A nanobody against antibiotic biosynthesis monooxygenase

The starting design is a nanobody that lies across a helix and a strand of its target, antibiotic biosynthesis monooxygenase. Every structure and binding outcome here is a computer prediction, not a measurement.

Target sequence: MYSLQIEHQVRDFSMWRQAFDSDPLDRAGSGVRSFRIYRPVGDDYVMIELDFETQEAAVMFLARLEEEVWSSGGAAAPALVGTPETRIVEIVENTTVAW

Starting nanobody: QVQLVESVGGLVQPGDSLRLSCAASGPNFGYYTMAWFRQVPGKEREFVSHIGVLGKTKYADSVEGRFTISRDSAKRTVYLQMNTLAPEDTAAYYCAARLITQPGGPRAQDYYSWGQGTLVTVSS

Backbone model:
């Protein structure tokens, strides 16, 4: 399993959420198996993890975000502020601790 | 890590064309965004063009319409076709690469691998 990790500032979280929920790249069809959205303290930043079975799927999805979504100016990413920071990591372990 | 080697540049006349190539060695060529930068002595490096993993291109305003970036995955090579050259295009040209999986983003400071540079001189 591999995770694409994305973080950036936003103009407004609700505006960002609407754009994310519109699913412009078809997350399921692009190989996203699960995702997590985080907000640090305040409303002006988001952190996202998108999980894929293969590194190739994560690379291709990120390339489409950069070249089709983030490069469109405001049309597909209206809430984006600045330049997203990204990385692709291998998930070595994902465990739920019983209590 | 990718190693980058630019072709030999040259001395040309105004209005001439020149094609630069940049050979990449190392794994994962298909995961790199490739770019060209140029530098005039005493100035900072200037963005010229880049080509993304899926082939989307971008150009500095000063070269758009005259320069064309392309890549050939089989040859692991990126090209810069420079047409209608003018004296203001005189510079050292650098090939650069960014691995899309590494931390960072698509900005110039996120390019980790650089060629040694090649001089292009357009006579005045």
């Amino acid at each position: 399993m591999y995770s694409l990790q994305i973080e950036h500032q936003v103009r407004d979280f609700s505006m960002w959420r609407q754009a994310f929920d519109s699913d412009p790249l078809d997350r399921a069809g692009s190989g996203v198996r699960s995702f997590r959205i985080y907000r640090p303290v305040g409303d002006d930043y988001v952190m996202i993890e998108l999980d894929f079975e293969t590194q190739e799927a994560a690379v291709m999805f990120l390339a489409r975000l950069e070249e089709e979504v983030w490069s469109s100016g405001g049309a597909a990413a209206p809430a984006l502020v600045g330049t997203p920071e990204t990385r692709i990591v291998e998930i070595v372990e994902n465990t739920t601790v019983a209590w | 890590q990718v190693q980058l080697v630019e072709s030999v540049g040259g001395l040309v006349q105004p209005g001439d064309s020149l094609r630069l190539s940049c050979a990449a060695s190392g794994p994962n060529f298909g995961y790199y965004t490739m770019a060209w930068f140029r530098q005039v002595p005493g100035k900072e490096r200037e963005f010229v063009s880049h080509i993304g993993v899926l082939g989307k291109t971008k150009y500095a305003d000063s070269v758009e319409g005259r320069f064309t970036i392309s890549r050939d995955s089989a040859k692991r090579t990126v090209y810069l076709q420079m047409n209608t050259l003018a004296p203001e295009d005189t510079a050292a040209y650098y090939c650069a690469a960014r691995l899309i999986t590494q931390p960072g983003g698509p900005r110039a400071q996120d390019y980790y691998s650089w060629g040694q540079g090649t001089l292009v001189t357009v006579s005045s």

Residues are numbered sequentially along each chain, without an antibody numbering scheme. The nanobody meets the helix with all three of its binding loops. Its Tyr31, in CDR1, rests against target Val59. In CDR2, Val53 and Leu54 lie on the helix, and the backbone from Val53 to Lys56 hydrogen-bonds to target Glu67. In CDR3, Arg98 forms a salt bridge with target Glu66, and Ile100 covers target Val59, Leu62, Ala63 and Glu66.

CDR3 then follows the strand, where binder Thr101 and Gly104 make backbone-to-backbone hydrogen bonds with target Ile88 and Thr86, respectively. Binder Pro103 leans on target Arg87, while Pro106 and Arg107 reach target Thr83 in the adjoining loop. Each trial makes replacements in the nanobody and is compared with the incumbent, the best design so far.

Trial 1 makes L54D and T101E, and the result is a large predicted loss. Binder Leu54 lies against target Met60, Ala63, Arg64 and Glu67, and Thr101 sits beside target Ile88. The variant cannot be placed with confidence, so its contacts are unknown. Both replacements bring a negative charge to partly nonpolar surface, which may cost more in lost water contacts than it returns.

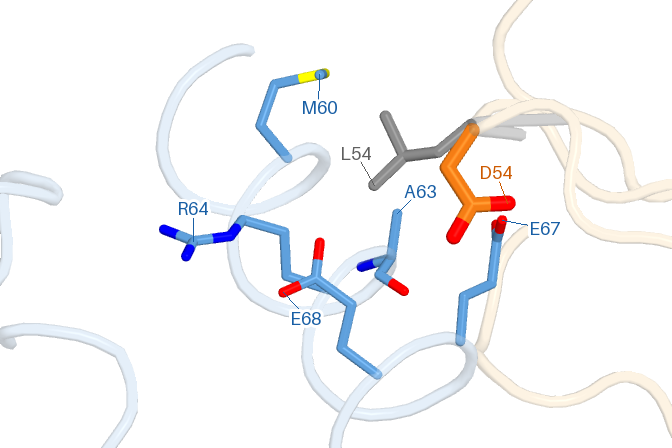
L54D, overlaid on the incumbent's pose near target Met60, Ala63, Arg64, Glu67 and Glu68, with the old side chain gray, the new one orange and target residues blue. These views use one predicted model apiece and draw its polar contacts as dashes; a bond that most other predictions lack is treated as absent in the text.

Trial 2 pairs Y31K with G52D and is predicted to weaken binding greatly. No reliable pose emerges. Lysine removes the ring that rests on target Val59, and aspartate puts an acid where CDR2's Gly52 grazes target Glu67. Lost packing and charge repulsion are both plausible causes.

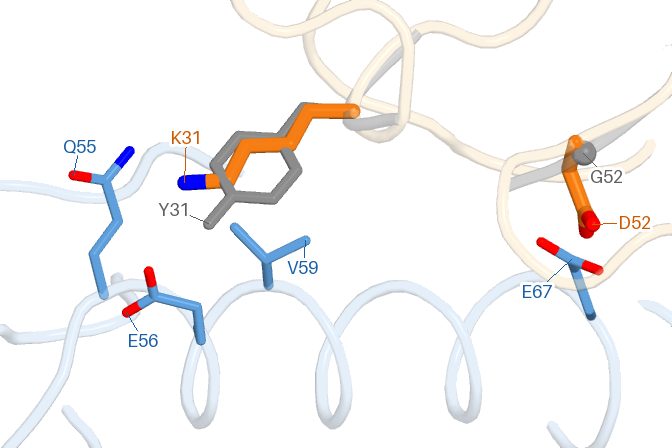
Y31K and G52D, overlaid on the incumbent's pose near target Gln55, Glu56, Val59 and Glu67.

In trial 3, T101L and Q102H give a design predicted to bind far more weakly, with an uncertain placement. Binder Gln102 only brushes target Thr86 and Arg87, whereas Thr101 both touches Ile88 and bonds to its backbone. Threonine's branched side chain favors an extended backbone, so leucine might hold that pairing less well, although the histidine could also be responsible.

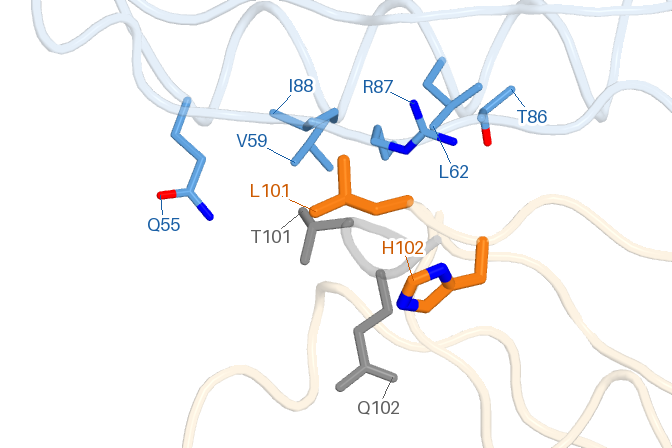
T101L and Q102H, overlaid on the incumbent's pose near target Gln55, Val59, Leu62, Thr86, Arg87 and Ile88.

Trial 4 introduces K56R and G104N, which together are expected to hurt. The variant's position on the target is unresolved. Arginine keeps the positive charge of Lys56 beside target Glu67, while asparagine adds a side chain where Gly104 bonds to target Thr86. Glycine allows close approaches and unusual backbone angles, and the loop may need that freedom.

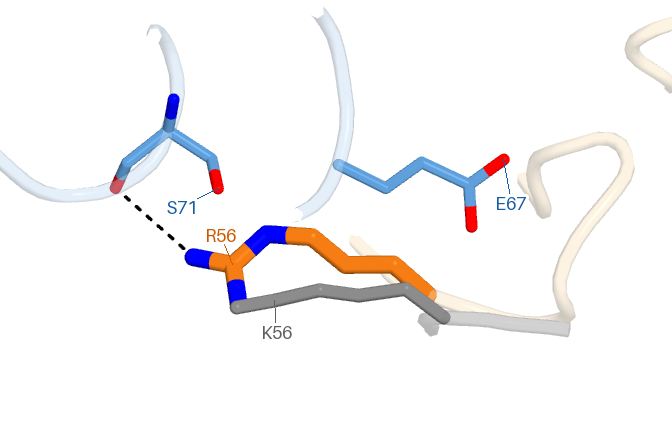
K56R, shown with target Glu67 and Ser71.

Trial 5, R98S with I100A, brings a large predicted loss. Serine cannot reproduce the salt bridge from Arg98 to target Glu66, and alanine offers much less surface than Ile100 to target Val59, Leu62 and Ala63. No dependable pose is found, but trimming both side chains probably loosens CDR3's hold on the helix.

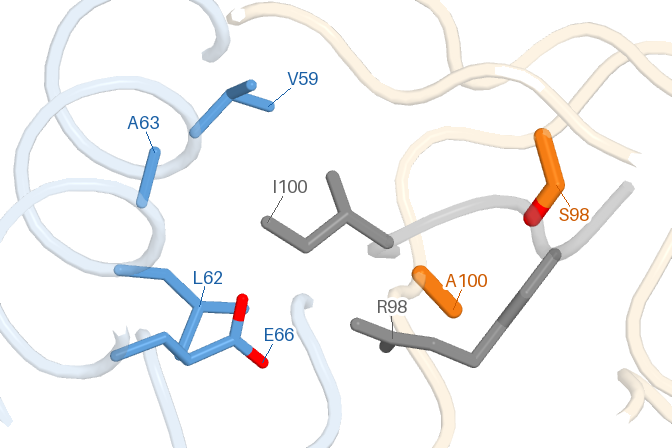
I100A and R98S, shown with target Val59, Leu62, Ala63 and Glu66.

Trial 6 tries L54F and R98K, and binding is predicted to weaken sharply. The chemical classes are preserved, yet the variant has no trustworthy placement. A rigid ring may fit poorly in leucine's spot beside target Met60 and Ala63, or lysine may not match arginine's reach and forked hydrogen bonding at target Glu66.

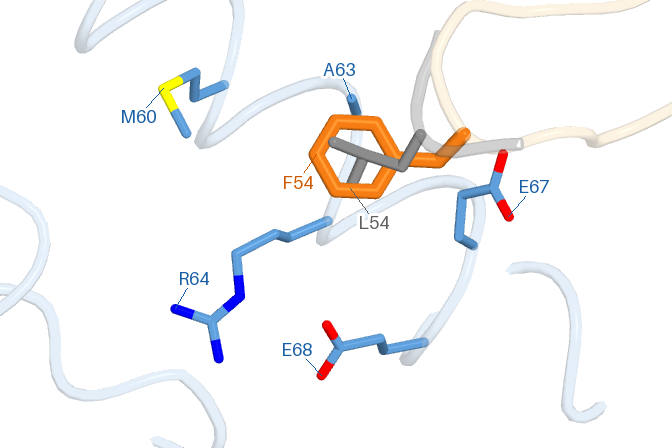
L54F, shown with target Met60, Ala63, Arg64, Glu67 and Glu68.

With Q102D and P103D, trial 7 leaves predicted binding about level. Binder Asp102 brushes target Thr86 and Arg87 just as glutamine did. Asp103 keeps proline's contact with Arg87 and adds a salt bridge to it, and binder Pro106 now touches target Pro84. An exposed ion pair competes with water, which may be why the additions bring no clear benefit. The starting design remains the incumbent.

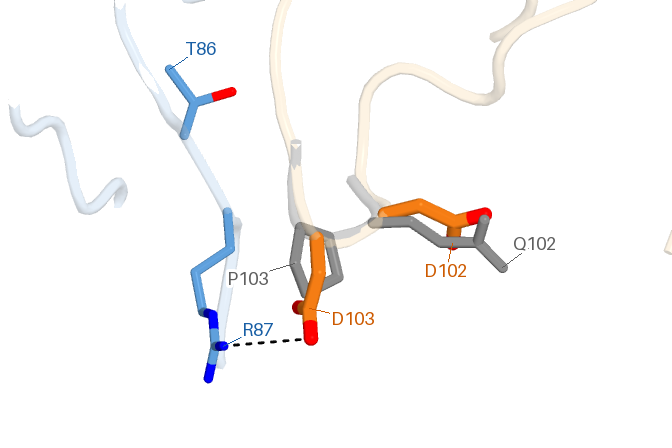
P103D and Q102D, shown with target Thr86 and Arg87.

Trial 8 combines G52Y and R107S for a predicted loss. Where glycine only grazed target Glu67, Tyr52 presses against Glu66, Glu67 and Ser71. Ser107 gives up arginine's contact with target Thr83. Elsewhere, binder Ile100 loses target Val59, and Thr101 loses its backbone bond to target Ile88. The new ring may shift the nanobody, gaining surface in one place at the expense of contacts in another.

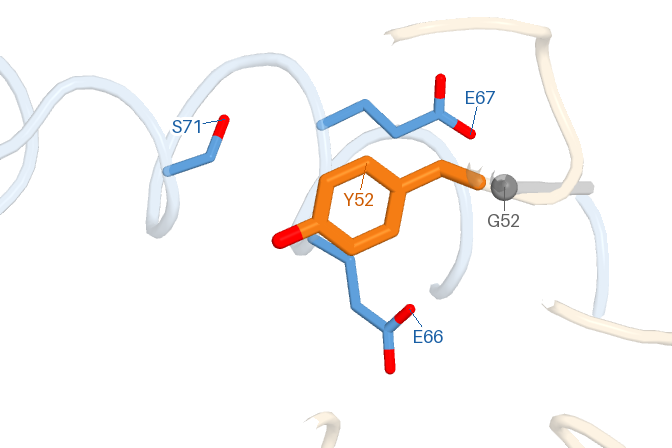
G52Y, shown with target Glu66, Glu67 and Ser71.

Trial 9 makes T101S and G104R and is predicted to bind more weakly. Both positions pair with the target strand, at Ile88 and Thr86. Serine lacks threonine's methyl group, and arginine adds considerable bulk where there was no side chain. Either could disturb the pairing, though the pose is too uncertain to show it.

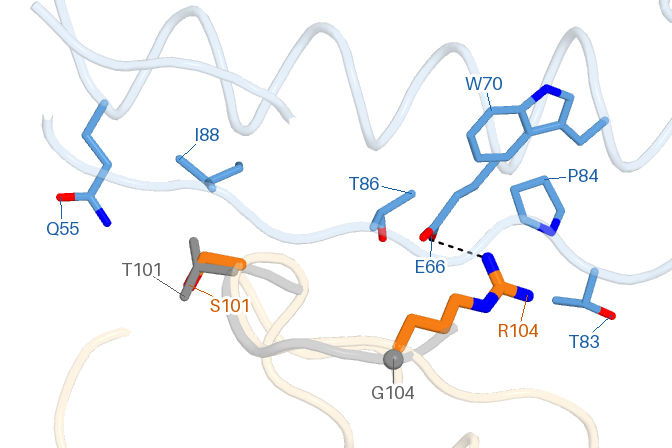
G104R and T101S, shown with target Gln55, Glu66, Trp70, Thr83, Pro84, Thr86 and Ile88.

Trial 10 makes Y31W and R107N and is predicted to strengthen binding. Binder Trp31 keeps tyrosine's contact with target Val59 and extends to Gln55 and Glu56. Asn107 lets go of target Thr83 and finds no lasting partner. The broader ring covering more helix is the likeliest explanation, although it is not tested alone. Both replacements pass into the new incumbent.

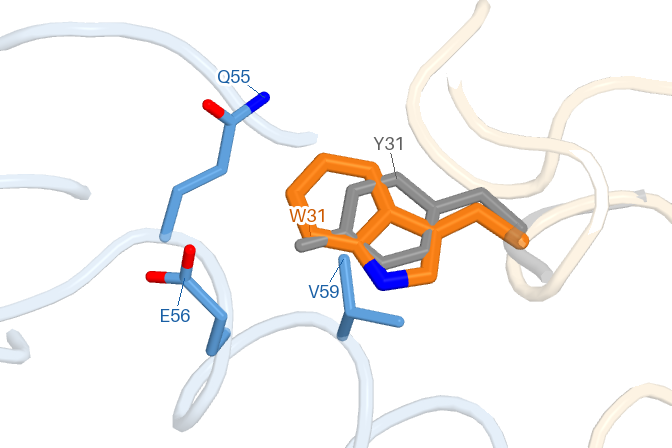
Y31W, shown with target Gln55, Glu56 and Val59.

Trial 11 adds V53M and P103W, for a predicted gain. Binder Met53 retains valine's contact with target Ala63 and the backbone bond to Glu67, and its longer chain also reaches Val59. Where proline touched target Arg87, Trp103 spreads over Glu7, Glu85, Thr86 and Arg87 and hydrogen-bonds to Glu85. An indole can lie on the nonpolar stems of charged residues while offering a hydrogen-bond donor, which seems to suit this surface. Either replacement may contribute, and both are carried forward in the incumbent.

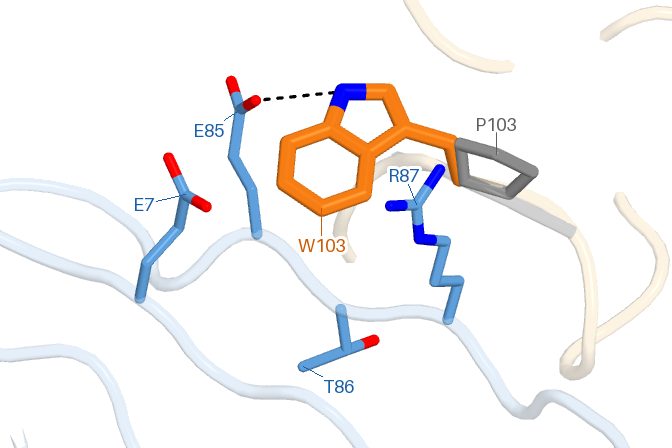
P103W, shown with target Glu7, Glu85, Thr86 and Arg87.

In trial 12, W31S and T101R are expected to hurt badly, and the variant has no well-defined pose. Serine removes the ring covering target Gln55, Glu56 and Val59, while arginine puts a long, charged chain beside target Ile88. The result fits a need for an aromatic at binder position 31, threonine at 101, or both.

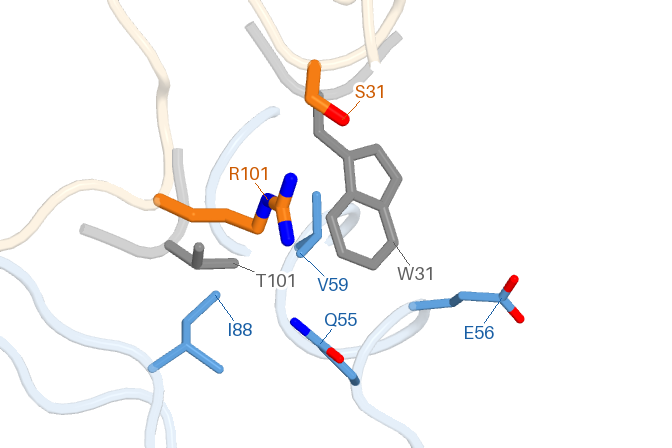
T101R and W31S, shown with target Gln55, Glu56, Val59 and Ile88.

Trial 13 tests I100W with W103Y, giving a large predicted loss and no convincing placement. Tryptophan may be too big for isoleucine's seat on target Val59, Leu62 and Ala63. Since the alanine variant also fared poorly, fit may matter more there than size alone. Tyrosine, meanwhile, may not reproduce Trp103's coverage of the strands or its bond to target Glu85.

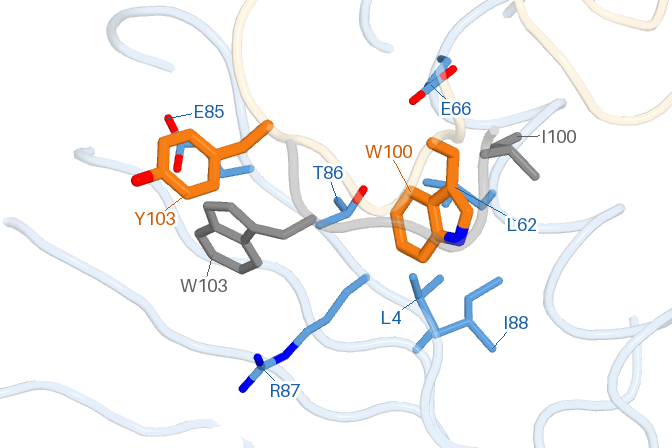
I100W and W103Y, overlaid on the incumbent's pose near target Leu4, Leu62, Glu66, Glu85, Thr86, Arg87 and Ile88.

Trial 14 brings in R98F and Q102M, and the design is predicted to bind much more weakly. Its pose is unreliable, but phenylalanine cannot form a salt bridge with target Glu66. Binder position 102 makes only glancing contact with target Thr86 and Arg87 and tolerated aspartate in trial 7, so losing Arg98 is the more likely cause.

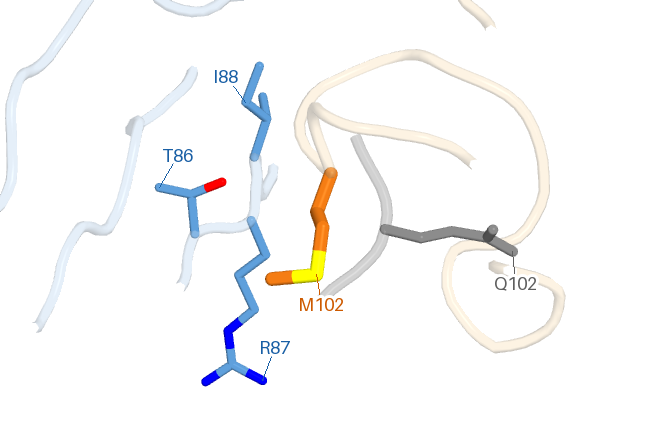
Q102M, overlaid on the incumbent's pose near target Thr86, Arg87 and Ile88.

Trial 15 makes L54R and W103K, which are predicted to weaken binding severely. The new contacts cannot be established. Two hydrophobic side chains give way to flexible, positive ones, near target Arg64 and Arg87 respectively. Although glutamates also lie close by, any attraction to them apparently fails to make up for lost packing or repulsion.

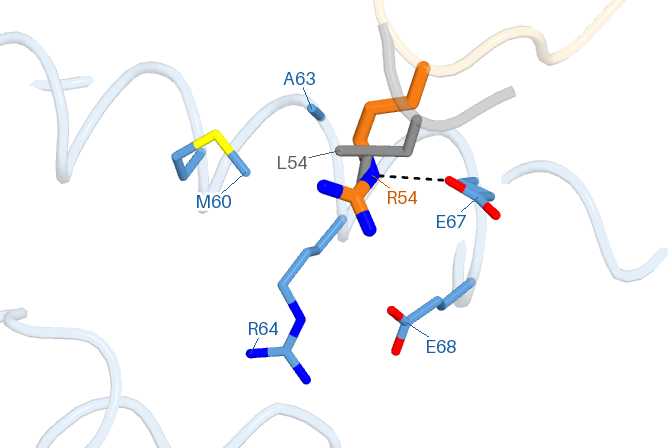
L54R, shown with target Met60, Ala63, Arg64, Glu67 and Glu68.

Trial 16 pairs K56R with G104L, and the outcome is a large predicted loss. Binder Arg56 keeps lysine's contacts with target Glu67, adds a hydrogen bond to that residue's backbone, and touches and bonds to Ser71. Leu104, however, loses glycine's backbone bond to target Thr86 and only skims Glu85 and Thr86. Binder Thr101 also loses its bond to target Ile88, Trp103 leaves Glu7, and Pro106 leaves Thr83. This suggests that a side chain at 104 pries CDR3 off the strand, consistent with the asparagine and arginine variants there.

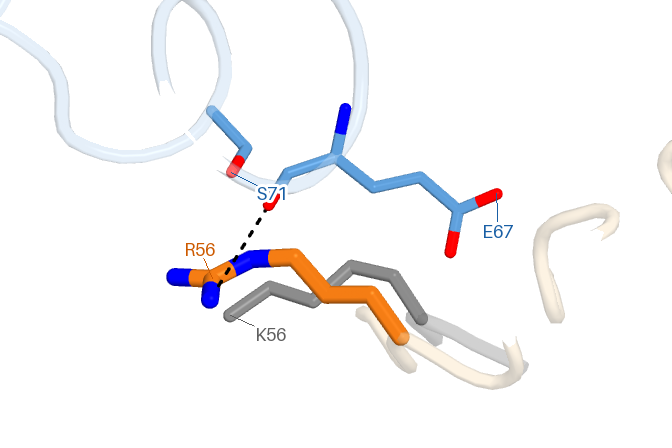
K56R, shown with target Glu67 and Ser71.

The best design overall is the incumbent from trial 11, carrying Y31W, V53M, P103W and R107N. It is predicted to bind far more tightly than the starting design, with moderate confidence in the modelled interface.

Final nanobody: QVQLVESVGGLVQPGDSLRLSCAASGPNFGWYTMAWFRQVPGKEREFVSHIGMLGKTKYADSVEGRFTISRDSAKRTVYLQMNTLAPEDTAAYYCAARLITQWGGPNAQDYYSWGQGTLVTVSS

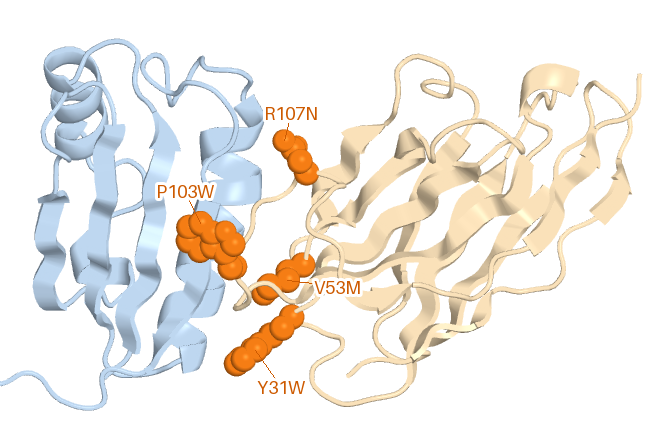
The whole final complex, with the target pale blue, the nanobody pale orange and side chains that differ from the start as orange spheres.

Because the replacements come in pairs, preferences at single positions are inferences. Along the target helix, the predictions favor close-fitting hydrophobic side chains: a broad aromatic at binder position 31 over target Gln55, Glu56 and Val59, methionine at 53, leucine at 54 and isoleucine at 100. They also favor keeping Arg98 opposite target Glu66, and the CDR2 backbone bonded to target Glu67.

Along the strand, they favor Thr101 and Gly104, whose backbones pair with target Ile88 and Thr86, with tryptophan at 103 lying across target Glu85 to Arg87. Binder position 107 can give up its contact, and 102 accepts at least aspartate. The predictions argue against charges at 31 or 54, a much smaller or larger residue at 100, and added side chains at 52 or 104. Extra contacts are expected to help most when the backbone pairing with the strand stays intact.